Interviewer: The target is an endoribonuclease from Gammaproteobacteria.

Target sequence: MIAKSYIEGNLKQLNRLYNDAGTQKKELYYSKLAMLELCGWIEESMDDIAIRCANRILKEGENKTFVKNNVVKPIYGFEYKVHFRKMLMQIIGLVNMEKLERSVDPRKYAQLTSTLGALKVSRNNEAHTHIKGVARTIDAPSVTLHRFYLVYEGLKDFEAELKAMNM

Starting binder: RRRRRRRRRDDREDRLLELLVRLFERFRFSGHGTDARSVRLSIFQDDDGHVRFILTFLFRNGNTLRLVIRFDDRAFSLLLRFRRRRR

In silico complex, binder last:
């Protein structure tokens, strides 16, 4: 099961620090930290789902090691198609990937893919906002916390459906 | 005069936060041949309201690096700890 408590706690605490910051610089940095923390959690969670899936369906330790080193390790990021889906389809095959995508809740799927897209945009915009005097384009930690819940529910649904498929 | 001291402390805190963000950003996005699998942030606030940030870098080979940054009323500190994975 993907972790919830540490990231939820961190994002809530960054939101409190943001609200109490007293300067625009601190507000900016707490917002950047929240977004960076969420992105890291998403990548770890996607990797964890993929590795747990492989560990459930593979018997030989050598094959489990192959997945870690050749499927999960070389793929980084949190885009749905080129990262998460790419890992999963290499583990479960395209037939099962199509079945999985039909089985997940379509509302949670749409929210997941849309939110991952919005986070990619926000991450790209972050590179422009760490320079002094640049206009603020970074979402507040409260927005990032909301996005966490949307991603969490989508990834949890993928994990549950994989387990229901005995994967 | 007290206000001037507070502004200098605030400027140092702002610089430390900027350093924290740049390090976090660099290890997540740069891909400088680092084998970093993840970077986690831990935030602790003590009873006096002093905040401590810990960045934990987990590398794909199992090694870890911890960066601790503290914000105190009178002082701040930076601590780096590297731990090799036992095999």
């Amino acid at each position: 099961m993907i972790a919830k408590s540490y990231i939820e706690g961190n994002l809530k605490q960054l939101n409190r620090l943001y609200n109490d910051a007293g300067t625009q610089k601190k507000e900016l940095y707490y917002s950047k930290l929240a977004m960076l923390e969420l992105c890291g959690w998403i990548e770890e969670s996607m990797d964890d789902i993929a590795i747990r899936c492989a560990n459930r369906i593979l018997k030989e330790g050598e094959n489990k090691t192959f997945v870690k080193n050749n499927v999960v390790k070389p793929i980084y990021g949190f885009e749905y198609k080129v990262h998460f889906r790419k890992m999963l389809m290499q583990i479960i095959g395209l037939v099962n990937m199509e079945k999985l995508e039909r089985s997940v809740d379509p509302r949670k799927y749409a929210q997941l893919t849309s939110t991952l897209g919005a986070l990619k945009v926000s991450r790209n915009n972050e590179a422009h906002t760490h320079i002094k005097g640049v206009a603020r384009t970074i979402d507040a930690p409260s927005v990032t916390l909301h996005r966490f819940y949307l991603v969490y529910e989508g990834l949890k649904d993928f994990e549950a459906e994989l387990k229901a498929m005995n994967m | 005069r007290r206000r001037r001291r507070r502004r200098r402390r605030d400027d140092r805190e702002d610089r430390l936060l900027e350093l924290l963000v740049r390090l976090f950003e660099r290890f997540r996005f740069s891909g400088h041949g680092t084998d970093a699998r993840s970077v986690r942030l831990s935030i602790f606030q003590d009873d006096d309201g002093h905040v401590r940030f810990i960045l934990t870098f987990l590398f794909r080979n199992g090694n870890t690096l911890r960066l601790v940054i503290r914000f105190d009323d009178r002082a701040f500190s930076l601590l780096l700890r590297f731990r090799r994975r036992r095999r």

Designer: All structures and binding outcomes here are computational estimates, and none has been measured.

Interviewer: Do D14E, S42D and I43V loosen the binder's hold?

Designer: No, the predicted hold becomes firmer. In the binder's first helix, E14 keeps touching target K25, reaches K26 and hydrogen-bonds to T23. On its first strand, D42 and the V43 backbone gain hydrogen bonds to target N10. These bonds may share the credit. This becomes the parent sequence.

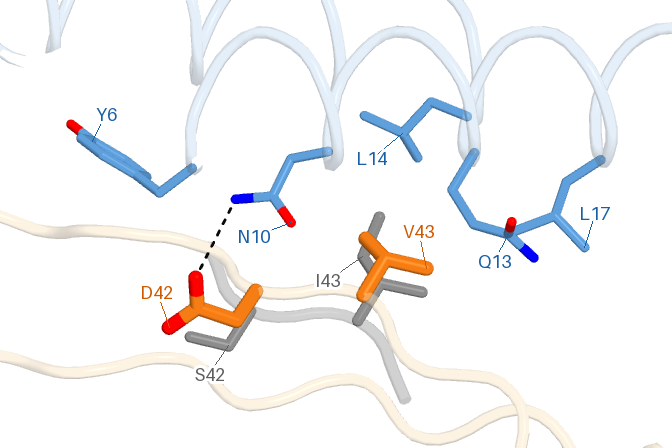
I43V and S42D near target N10, Q13 and L14, with old side chains gray, new ones orange and target residues blue. These views use one predicted model apiece and draw its polar contacts as dashes; the text counts only contacts that most of the models share.

Interviewer: After F29D, is binding more or less avid?

Designer: Apparently neither; predicted binding looks unchanged. The helix phenylalanine rests against target L36 and R123, while aspartate finds no lasting partner, so those contacts seem dispensable. The parent sequence stays.

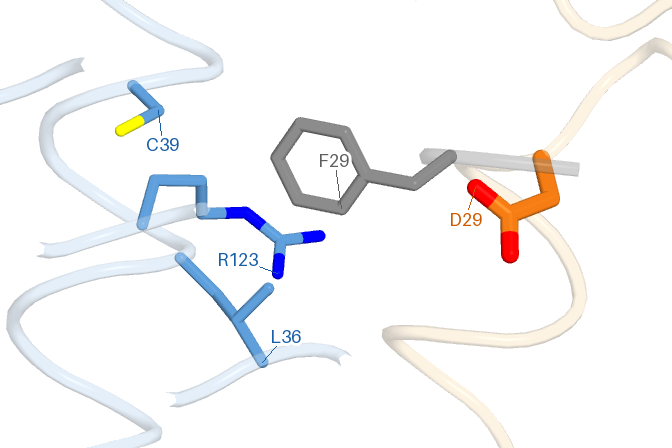
F29D beside target L36 and R123.

Interviewer: Classify D10Q, L17M, L20S and R40S together: stronger, weaker or no change?

Designer: Much weaker, as predicted, with no reliable placement. In the parent sequence, binder D10 and R40 pair with target K26 and E44, while the helix leucines cover target Y29, Y30 and L33. Losing either charge pairing or hydrophobic cover could be responsible.

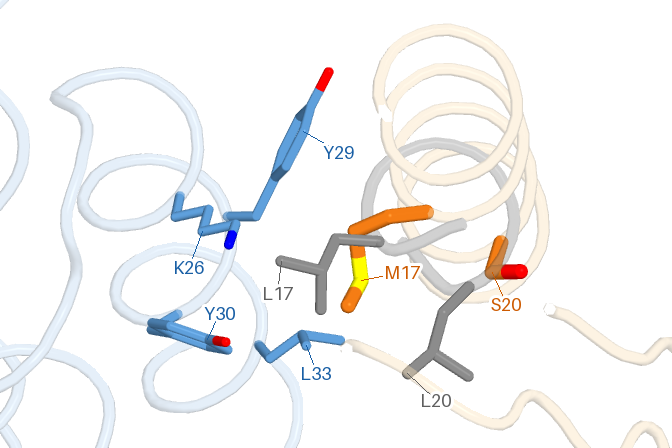
L17M and L20S near target Y29, Y30 and L33.

Interviewer: Do E13D and L41K weaken the grip?

Designer: Yes, the modelled grip falls sharply, and docking becomes uncertain. Shortening helix residue E13 may strain its salt bridge to target K26. On the strand, lysine brings charge where leucine meets the target's hydrophobic L14 and L33.

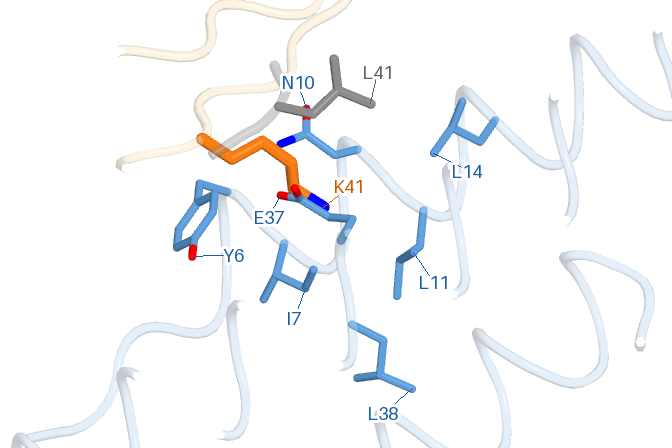
L41K overlaid on the earlier pose, near target L14 and E37.

Interviewer: With R28L, F29E, L41H and D42Y, does avidity rise or fall?

Designer: It is predicted to fall steeply. Binder E29 pairs with target R123 and H41 hydrogen-bonds to E37, but H41 gives up leucine's contacts with L14 and L33. Binder L28 loses the salt bridge to target E43, and Y42 the bond to N10. The losses presumably outweigh the gains.

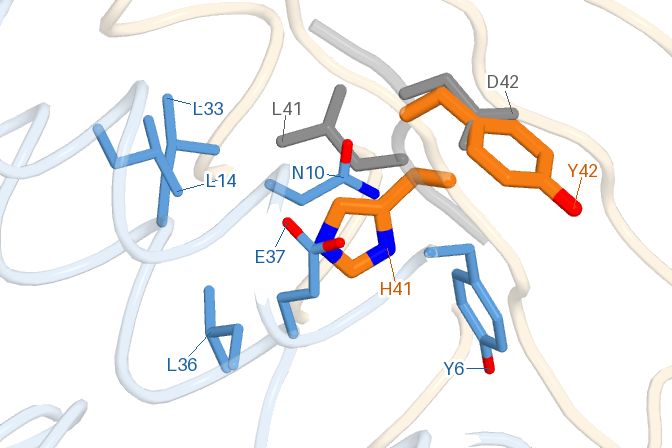
L41H and D42Y near target Y6, N10 and E37.

Interviewer: Is R28Q stronger, weaker or no different?

Designer: Stronger, by prediction. Late in the binder's helix, arginine pairs with target E43 and bonds to the C39 backbone. Glutamine instead hydrogen-bonds to target R123 and the L36 backbone. A neutral amide probably suits the positive R123 better. The parent sequence takes this mutation.

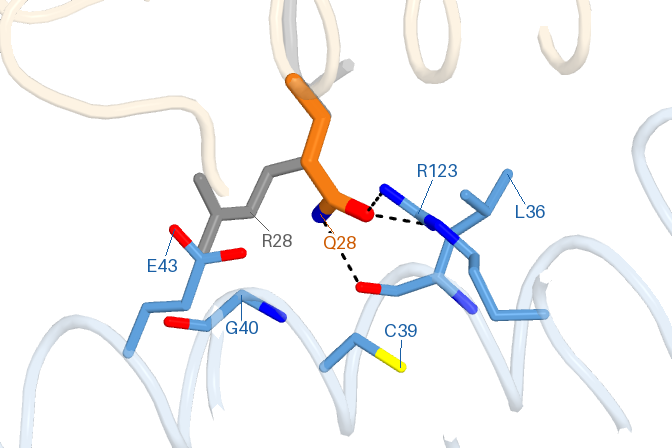
R28Q among target L36, E43 and R123.

Interviewer: On this background, does F29D reduce the hold?

Designer: No, the computed hold is about the same. Aspartate now forms a salt bridge with target R123, apparently an even trade for the ring's contact there. It isn't kept from this trial.

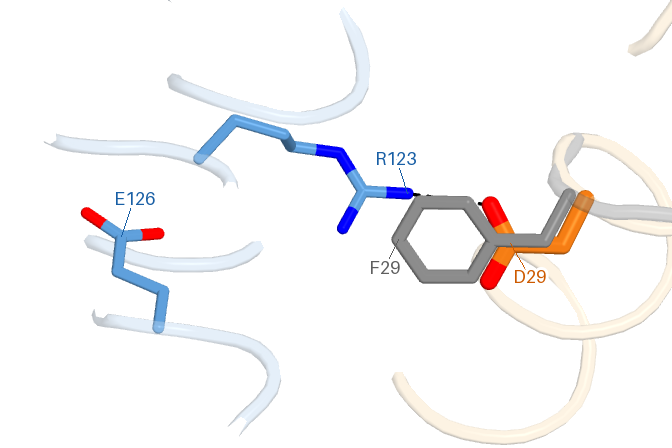
F29D near target R123 and E126.

Interviewer: Do E14V, L17Y, F24V and R60E make binding more or less avid?

Designer: Far less avid, the prediction suggests. Binder loop residue E60 pairs with target K73, and Y17 hydrogen-bonds to Y30. However, the helix loses its bond to target T23, its contact with E37, and the contacts binder L17 and D10 make with K26. That erosion may dominate.

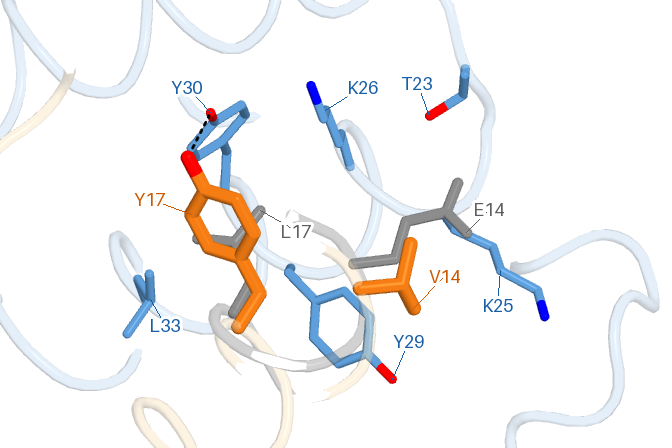
L17Y and E14V near target T23, K26, Y29 and Y30.

Interviewer: Where do D42E and V51D belong: stronger, weaker or unchanged?

Designer: Weaker, in the model. Binder E42 no longer hydrogen-bonds to target N10, and Q45 loses its bond to Q13. On the second strand, D51 pairs with target R16 but puts charge against the target's hydrophobic L17, a plausible cost.

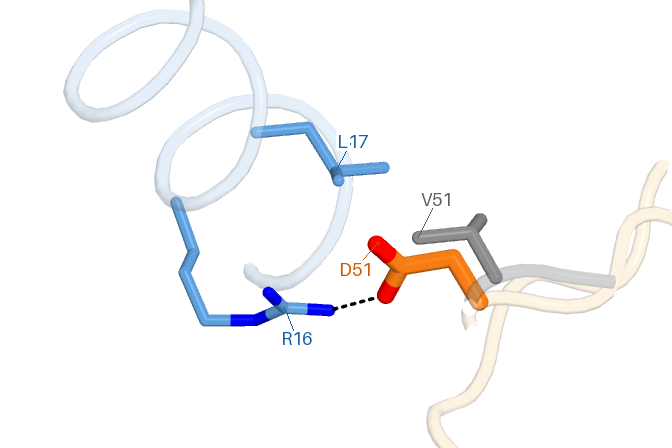
V51D beside target R16 and L17.

Interviewer: Is the hold reduced by R22E, F24L, E25L and L41P?

Designer: Yes, the predicted hold is reduced. Proline lacks a backbone NH, and position 41 loses its backbone bonds to target N10 and E37, along with the L33 contact. Binder L24 no longer reaches target E37. L25 keeps similar contacts, and position 22 hardly participates. Disrupted strand bonding is a likely contributor.

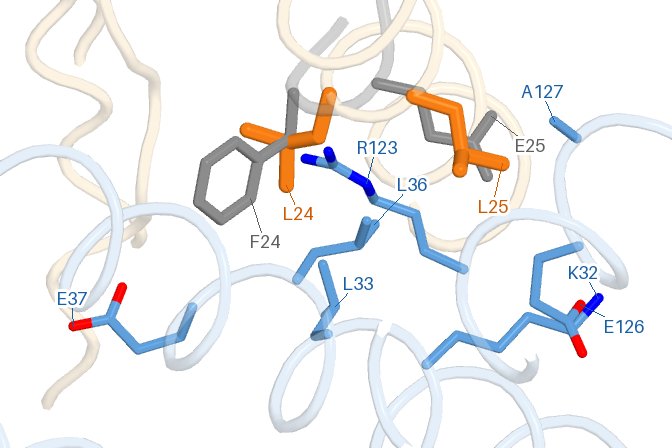
E25L and F24L near target L36, E37 and E126.

Interviewer: After D10E and F24S, is the binder more or less avid?

Designer: Much less, according to the prediction. Binder E10 loses the salt bridge to target K26. Serine only grazes target L36, where phenylalanine lies against both L36 and E37, probably leaving the helix poorly supported.

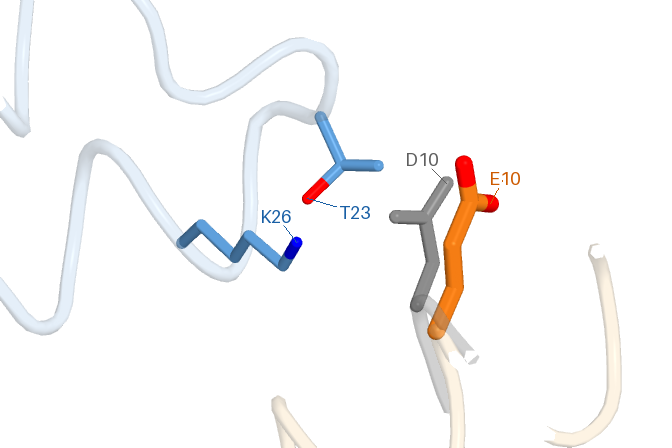
D10E near target T23 and K26.

Interviewer: Sort D10E, F29D, A36V and R60Y: stronger, weaker or no change?

Designer: A stronger predicted binder. Loop residue Y60 lies against target V72 and K73, replacing an arginine whose charge probably repels K73. Binder E10 pairs with target K26 here, D29 pairs with R123, and V36 makes no lasting contact. Tyrosine is a plausible contributor, though it isn't tested alone. All four enter the parent sequence.

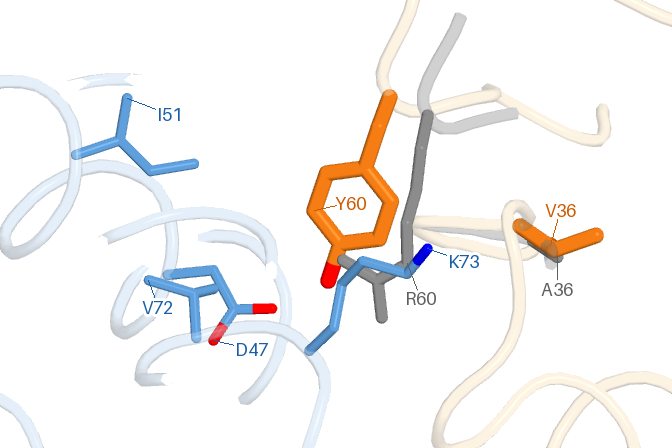
R60Y and A36V near target I51, V72 and K73, with the old binder overlaid on the new pose.

Interviewer: Do E13S, L17V, E18A and L41T loosen the hold?

Designer: Yes, greatly in the prediction, which settles on no dependable arrangement. The smaller helix residues likely forfeit the salt bridge to target K26 and coverage of Y29 and Y30. Threonine also offers target L33 less hydrophobic surface than leucine.

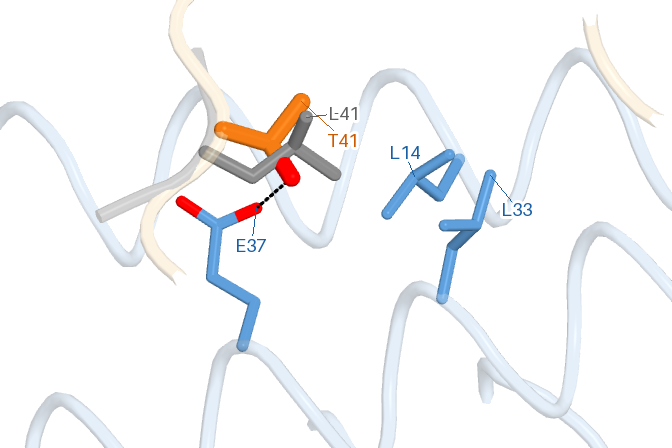
L41T near target L14, L33 and E37.

Interviewer: What about E25M and G31A: more avid or less?

Designer: More avid, the model suggests. Binder E25 pairs with target R123 but sits near the negative E126. Methionine fits against both and L36, presumably without that repulsion. A31 has no steady target contact, though alanine may stabilize the helix. Both join the parent sequence.

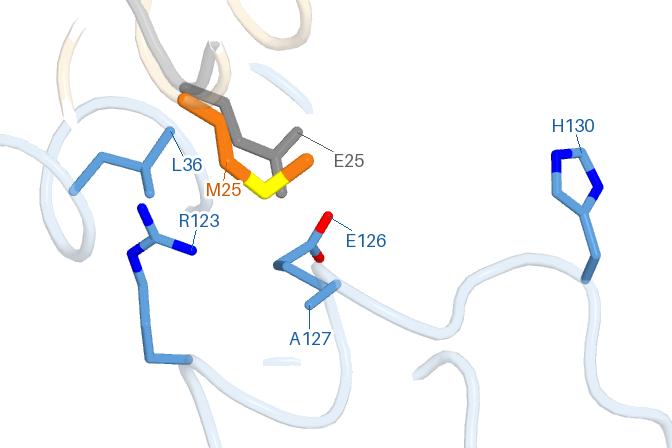
E25M among target L36, R123 and E126.

Interviewer: Are L17D, R37L and S38E together stronger, weaker or unchanged?

Designer: Far weaker, as computed. Binder D17 hydrogen-bonds to target Y30 but loses K26. On the strand, L37 gives up a salt bridge to target D48, while E38 loses the hydrogen bond to E44 and approaches E43, which probably repels it.

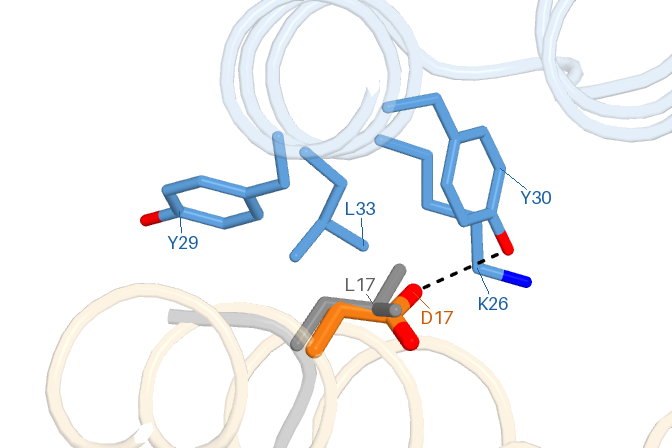
L17D beside target K26, Y29 and Y30.

Interviewer: Does the grip suffer with L17M, D29Y and V43S?

Designer: Yes, the predicted grip drops sharply, with no trustworthy pose. Tyrosine cannot keep the salt bridge to target R123, serine offers less surface to Q13 and L14, and methionine may fit Y29 and Y30 less neatly. Their effects can't be separated.

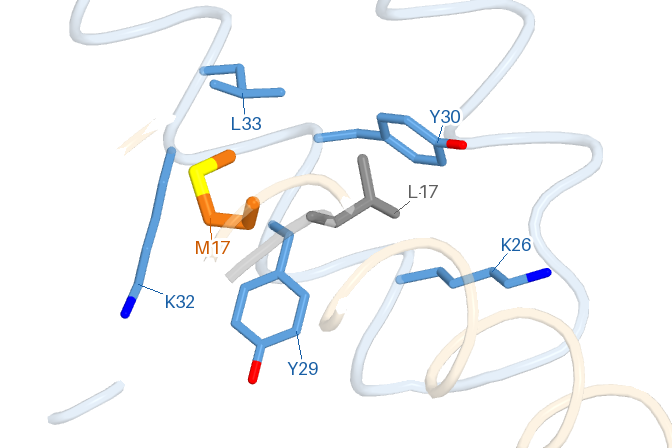
L17M overlaid on the earlier pose, near target Y29 and Y30.

Interviewer: With L17D alone, is binding more or less avid?

Designer: Far less, by prediction, and the binder's placement is uncertain. Leucine nestles against target K26, Y29 and Y30. Aspartate probably offers too little hydrophobic surface and is costly to bury, even beside a lysine.

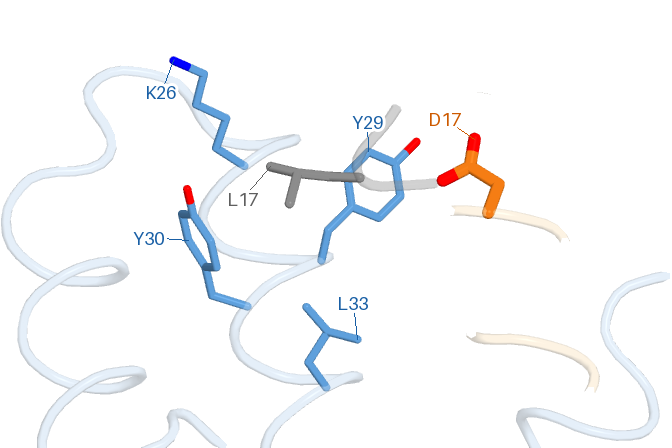
L17D overlaid on the earlier pose, near target K26, Y29 and Y30.

Interviewer: Classify E10P, E13R, L17D and F24L: stronger, weaker or no change?

Designer: Much weaker in the model, with no convincing pose. L17D alone already does that. In addition, proline may disturb the binder's helix, R13 would face the positive target K26, and L24 offers less bulk to L36 and E37.

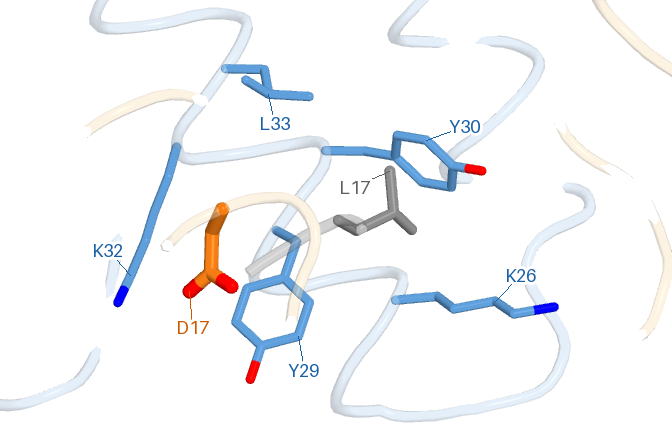
L17D overlaid on the earlier pose, near target Y29, Y30 and L33.

Interviewer: Which design comes out best?

Designer: The one carrying D10E, D14E, E25M, R28Q, F29D, G31A, A36V, S42D, I43V and R60Y. It is predicted to bind far better than the start, with a confident interface.

Final binder: RRRRRRRRREDREERLLELLVRLFMRFQDSAHGTDVRSVRLDVFQDDDGHVRFILTFLFYNGNTLRLVIRFDDRAFSLLLRFRRRRR

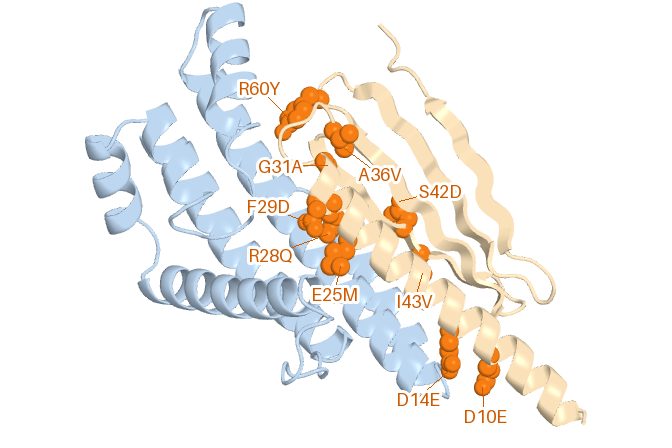
The final complex, with the target pale blue, the binder pale orange and mutated side chains as orange spheres.

Interviewer: What does this target want from a binder?

Designer: The predictions favor a hydrophobic helix face, with binder L17, L20, V21 and F24 covering target Y29, Y30, L33 and L36. Binder E13 and E14 supply acidic partners for target K26 and T23. Near target R123, neutral Q28 has direct support and M25 plausible support, while position 29 accepts phenylalanine or aspartate.

Along the strand, they favor hydrophobic L41 and V43 with backbone bonds to target N10, short D42 bonding there too, and R37 and R40 facing target D48 and E44. Binder Y60 appears to suit target K73.

Above all, they disfavor aspartate at binder position 17. Shrinking F24, putting polar residues or proline at 41, and bringing like charges together also look unfavorable, though that evidence comes from combined mutations.